Biochemist: Which surface of this Akkermansia N-acetyltransferase does the nanobody cover?

The target sequence is MDSALLRNHDGAMIQQASREDFPAILKLQFLAFGEVAERLGLSTIPPLEQTLEQLQEEARNSVFLKYTENGRIVGSVRGCLDGRNACHVGKLIVDPSCRNRGLGRKLMQALEEHFRGQVAAYLLFTSADTPETLHLYRKLGYAELYRKEAGGMTTVFLEKKA

The starting nanobody is ELQLVESGGGLVQAGGSLTVSCAASGSTDNIFLMGWSRQAPGKERELVAEIRDDGSTVYADTVKGRFTISRDNAKNTLYLQMNSLKPEDTAMYYCAALVADPLLEDWVQYWGQGTQVTVSG

A model of the two together, with the target as the first chain:
Amino acid sequence: MDSALLRNHDGAMIQQASREDFPAILKLQFLAFGEVAERLGLSTIPPLEQTLEQLQEEARNSVFLKYTENGRIVGSVRGCLDGRNACHVGKLIVDPSCRNRGLGRKLMQALEEHFRGQVAAYLLFTSADTPETLHLYRKLGYAELYRKEAGGMTTVFLEKKA
Amino acid sequence: ELQLVESGGGLVQAGGSLTVSCAASGSTDNIFLMGWSRQAPGKERELVAEIRDDGSTVYADTVKGRFTISRDNAKNTLYLQMNSLKPEDTAMYYCAALVADPLLEDWVQYWGQGTQVTVSG
């Protein structure tokens, strides 16, 4: 049997990203947030304006995970630690063509496994206008800490103790 | 949109005291925490002290009992009072802030350019 074909069948995996992955992660970010900007009726939003150099600088202080399927990065998540050993989870992104396959959940679980034994808690926030994302975090065991109202927007802050 | 500017660094004798400060300007409403880190030549940057918006603090073991972090929210200014200074405290001291940006759905980290503290003797 051709081993290349077997690799393709089991080609999905989550790994820590390295420097050579950041161009592809940035392209994924543009794809995912391009849809967000279009839905909002905006020509651009800050995630669409990030340069490779800026992403690489962010990565000096953050762990990035990548979800690779058949040699293509289709998801990513990042986290950084503060002085209380809380992991601040950011930019959970999934290729729009791969929605509803549980990739977001798998990425979050992999990030938690990456930091197992190293952190006291996980902290994140999201818009109150994203009920699907709120549902995901609640199912993962995140509990609401508080909400912040500013400029007509409601931001929900959530925590999961390790 | 957040800018951090450190000041107050300088040369001080061992056993002396010094206060460094960090003025925050721009979009200061969503700062989740602020802190001080330091980097000596040839070493990695290390956390010195951190303060959350609820006022709680953390200190590196090497500075506990000697350094005090505080924040004046009315002036958007972070302070580090450094007492009983040692030559080992010589470093560039950087102010940092972690901001929750709801439009980005991401944490944004900002750094100042640093202020030099040199402890002689």

Structural biologist: Mostly strands, where target H88, L123, F125 and F157 form a largely nonpolar patch, bordered by the charged E58, D82, R84, K91 and K148. Numbering is sequential along each chain, with no antibody scheme. Every structure and change in binding here is predicted rather than measured.

Biochemist: The first trial is L to N at position 33, in CDR1, where the leucine rests against target D82. What happens?

Structural biologist: Little change is expected, so the start remains the running best. The asparagine only grazes target D82 and H88, while binder D53 gains a salt bridge to target K148, perhaps offsetting the lost packing.

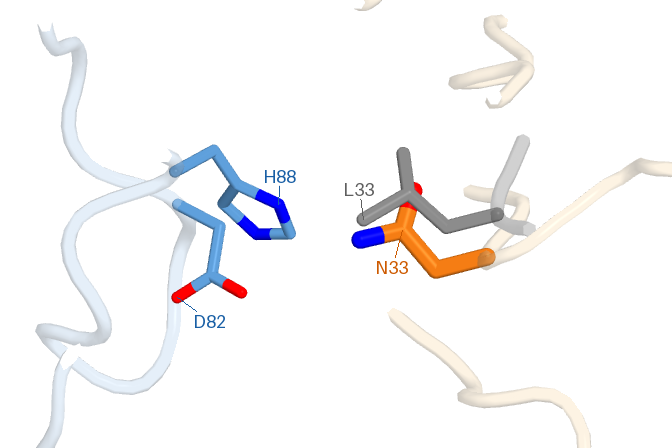
L to N at position 33, with the old side chain gray, the new one orange and target D82 and H88 blue. Dashes in these pictures mark polar contacts in a single prediction; the text goes by what most predictions agree on, which may be fewer bonds.

Biochemist: In CDR3, W107 lies against target H88, L123, L124, F125 and F157 and hydrogen-bonds to the V89 backbone. What about W to Y at position 107?

Structural biologist: That is expected to hurt. The variant cannot be placed reliably, but tyrosine probably fails to reproduce the indole's combination of broad packing and a well-aimed hydrogen bond.

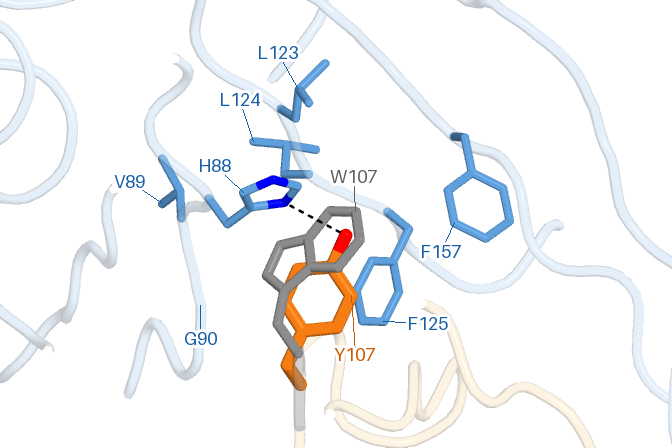
W to Y at position 107, near target H88, V89, F125 and F157.

Biochemist: And W to I at position 107, together with L to F at position 104, a CDR3 residue touching target P47?

Structural biologist: The pair comes out about even and is not kept. Isoleucine retains only target H88 and F125, while phenylalanine spreads over target F33, V36, I45 and P47. That added packing may compensate for losing tryptophan, though neither mutation is seen alone.

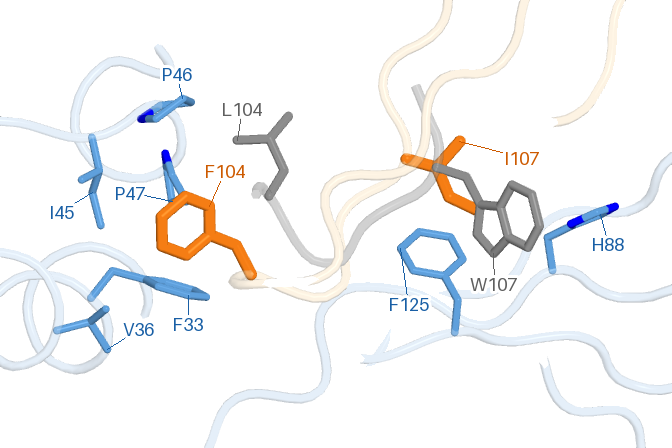
W to I at position 107 and L to F at position 104, with target F33, P47, H88 and F125.

Biochemist: How does W to L at position 107 fare by itself on that nonpolar patch?

Structural biologist: It is expected to hurt. No dependable pose emerges, but leucine is smaller and has no side-chain donor for the target V89 backbone, suggesting that hydrophobicity alone is insufficient.

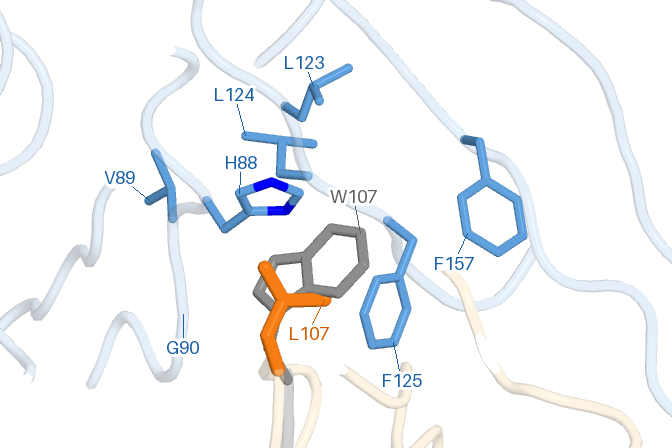
W to L at position 107, overlaid on the earlier pose beside target H88, V89 and F125.

Biochemist: Next come F to W at position 32 and P to Q at position 102. In CDR1, F32 touches target H88 and L123; in CDR3, P102 touches target M153 and T155.

Structural biologist: Together they are expected to hurt, and the new contacts are uncertain. Tryptophan might crowd its site, or losing proline might loosen the loop; the effects cannot be separated.

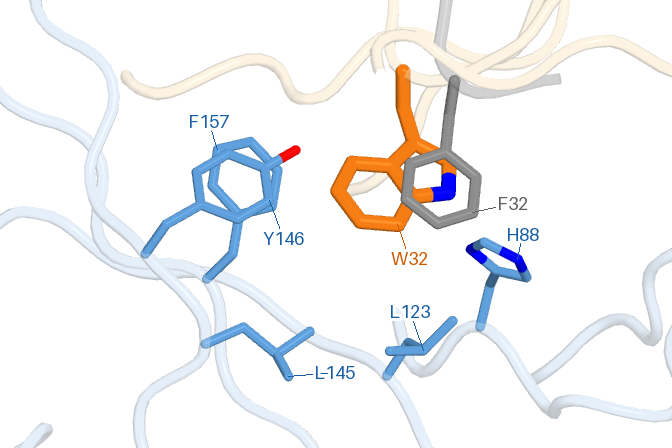
F to W at position 32, with target H88, L123, Y146 and F157.

Biochemist: What of S to K at position 56? This CDR2 serine hydrogen-bonds to target R84.

Structural biologist: The lysine is expected to hurt. Its placement is unresolved, but it plausibly sacrifices that bond and brings a positive charge beside the arginine.

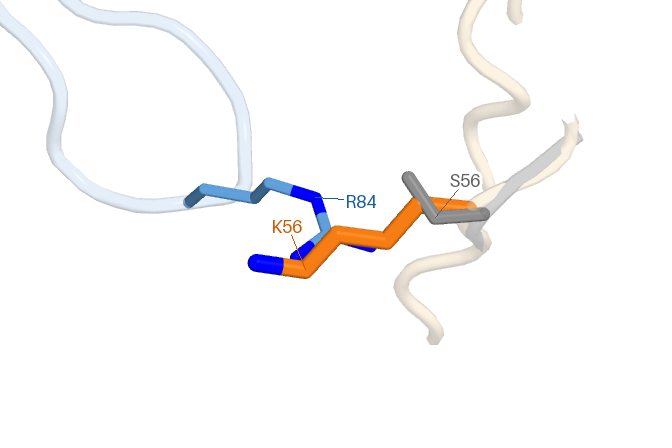
S to K at position 56, overlaid on the earlier pose beside target R84.

Biochemist: Then D to N at position 106, in CDR3. The aspartate touches target G90, forms a salt bridge with K91 and sits near E58.

Structural biologist: This is expected to help, and it becomes the running best. Asparagine hydrogen-bonds to target E58 and still leans on K91. Replacing repulsion between acids with a hydrogen bond apparently outweighs the lost salt bridge.

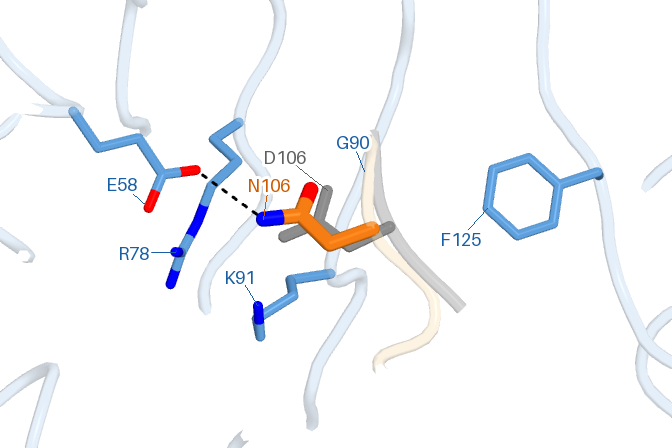
D to N at position 106, with target E58, G90 and K91.

Biochemist: On that background, what does L to N at position 33 do, where leucine still meets target D82?

Structural biologist: It looks neutral, so leucine stays. Asparagine again just brushes target D82 and H88. Hydrogen bonds involving backbone appear between binder S56 and target R84, and binder L104 and target K91, without an evident net benefit.

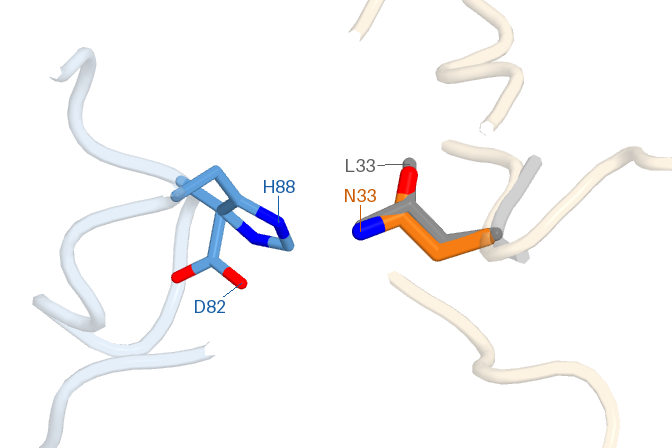
L to N at position 33, beside target D82 and H88.

Biochemist: And P to N at position 102? In the running best, that proline sits against target T155.

Structural biologist: No real difference is expected, and proline is retained. Asparagine touches target M153 and T155 and hydrogen-bonds to the latter. The cost of a more flexible loop may cancel that gain.

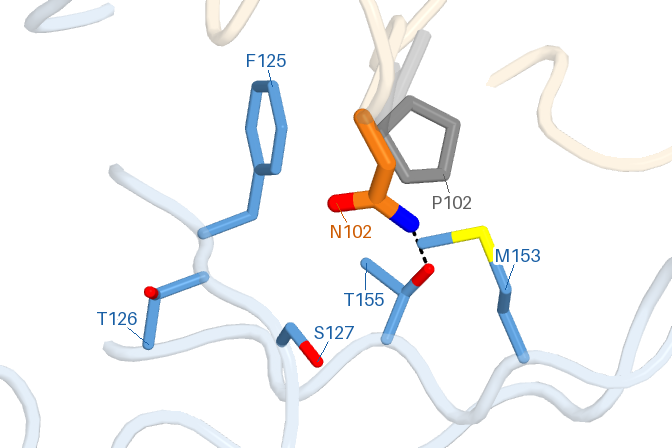
P to N at position 102, with target M153 and T155.

Biochemist: What about L to M at position 98, a CDR3 residue contacting target H88?

Structural biologist: Methionine is expected to help, and joins N106 in the running best. It keeps target H88 and reaches C80, probably through its longer, flexible chain. Elsewhere, binder F32 gains contact with target Y146 and binder E50 forms a salt bridge with target R84, so the benefit may be partly indirect.

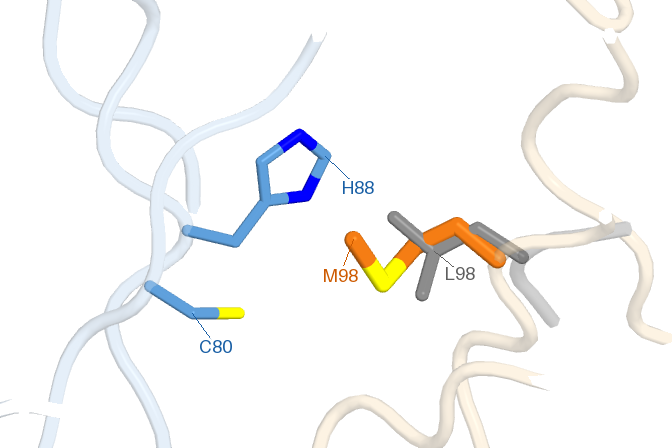
L to M at position 98, with target C80 and H88.

Biochemist: Now W to N at position 107. The tryptophan still covers the nonpolar patch, both touching target V89 and bonding to its backbone.

Structural biologist: That is expected to hurt badly. There is no trustworthy pose, but although asparagine can donate a hydrogen bond, it is probably too small and polar for this surface.

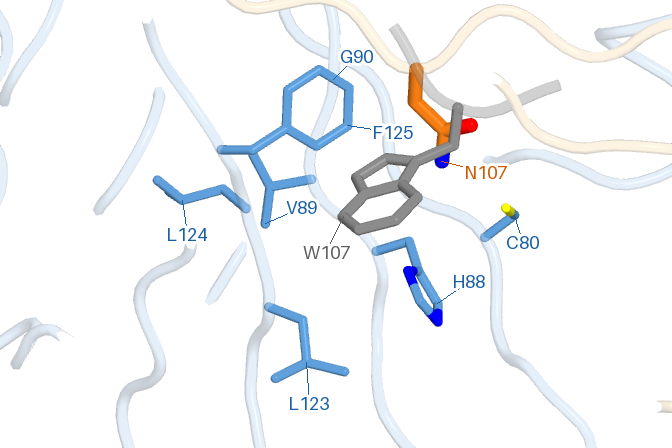
W to N at position 107, near target H88, V89, L123 and F125.

Biochemist: Suppose L to H at position 33, next to target D82, accompanies W to S at position 107, on the same patch as before?

Structural biologist: The combination is expected to hurt greatly, and its geometry is unclear. Losing the indole is a likely contributor, given the other trials there, but histidine's share is unknown.

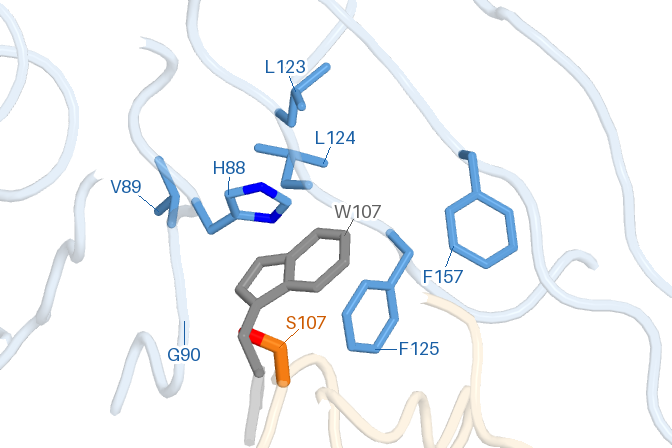
W to S at position 107, near target H88, V89, F125 and F157.

Biochemist: How about F to Y at position 32? That ring now nestles among target H88, L123, Y146 and F157.

Structural biologist: Just one added hydroxyl is expected to hurt severely. Without a reliable pose, contacts cannot explain it, though a snug, mostly nonpolar site might tolerate neither extra bulk nor a buried polar group.

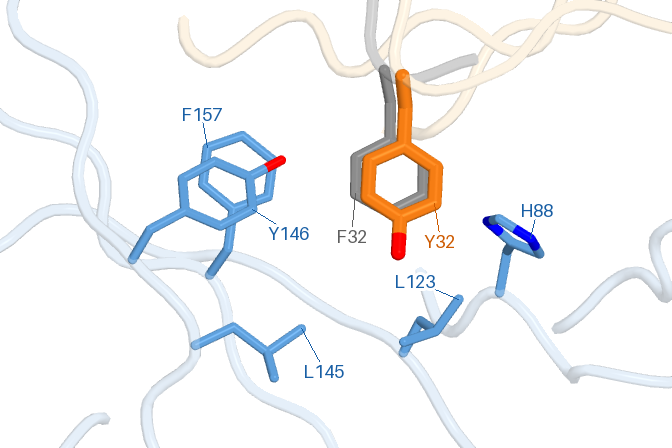
F to Y at position 32, among target H88, L123, Y146 and F157.

Biochemist: Next are N to L at position 30, in CDR1, and T to A at position 57, in CDR2. The asparagine skims target K148 and A150, and the threonine hardly reaches target R84.

Structural biologist: This pair is expected to help a great deal, and both enter the running best. Leucine settles against target K148, A150 and F157, while alanine remains marginal to R84. Binder D29 also gains target A150, though binder M98 loses target C80. Extended nonpolar packing by leucine is a plausible reason, but neither mutation is isolated.

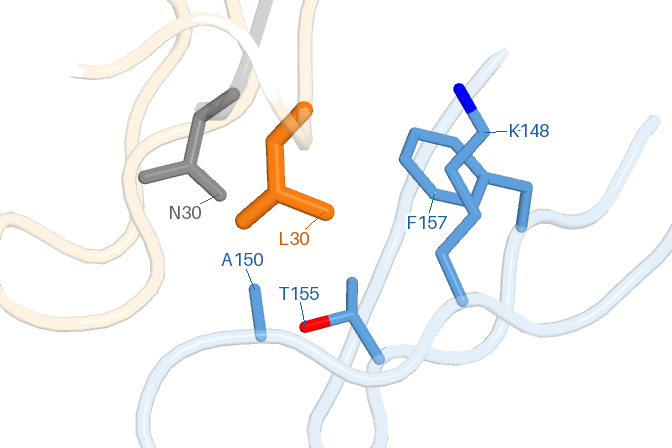
N to L at position 30, with target K148, A150 and F157.

Biochemist: And L to F at position 33, replacing the leucine against target D82?

Structural biologist: It is expected to hurt, so the running best stands. Phenylalanine touches both target D82 and H88, so the contacts alone do not explain the loss. A bulky ring may simply suit this polar edge poorly.

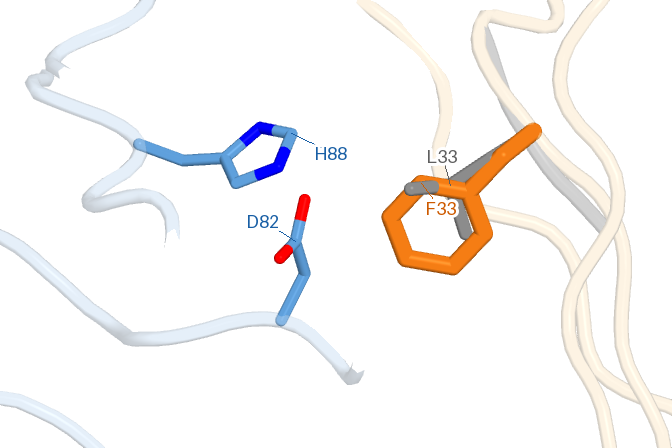
L to F at position 33, beside target D82 and H88.

Biochemist: Which design is best overall?

Structural biologist: The one carrying D to N at position 106, L to M at position 98, N to L at position 30 and T to A at position 57. Its predicted binding is far better than the start's, and its interface is confidently modelled.

Its sequence is ELQLVESGGGLVQAGGSLTVSCAASGSTDLIFLMGWSRQAPGKERELVAEIRDDGSAVYADTVKGRFTISRDNAKNTLYLQMNSLKPEDTAMYYCAAMVADPLLENWVQYWGQGTQVTVSG

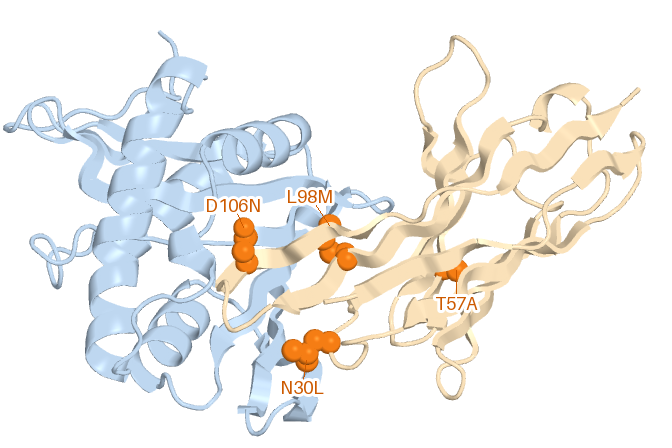
The whole final complex, with the target pale blue, the binder pale orange and side chains that differ from the start as orange spheres.

Biochemist: So what does this target want from a binder?

Structural biologist: The predictions favor an aromatic core on the strands: tryptophan at binder position 107, bonded to the target V89 backbone, and phenylalanine at 32. Around it, they favor neutral asparagine at 106 near target E58, methionine at 98 although its contacts do not persist, and leucine at 30 paired with alanine at 57. At the rim, the favored design has binder R52 pairing with target D82 and E159, binder D53 with target K148, and a small serine at 56 bonding to target R84.

They disfavor tyrosine at 32, phenylalanine at 33, lysine at 56 and smaller residues at 107, where only isoleucine accompanied by phenylalanine at 104 breaks even.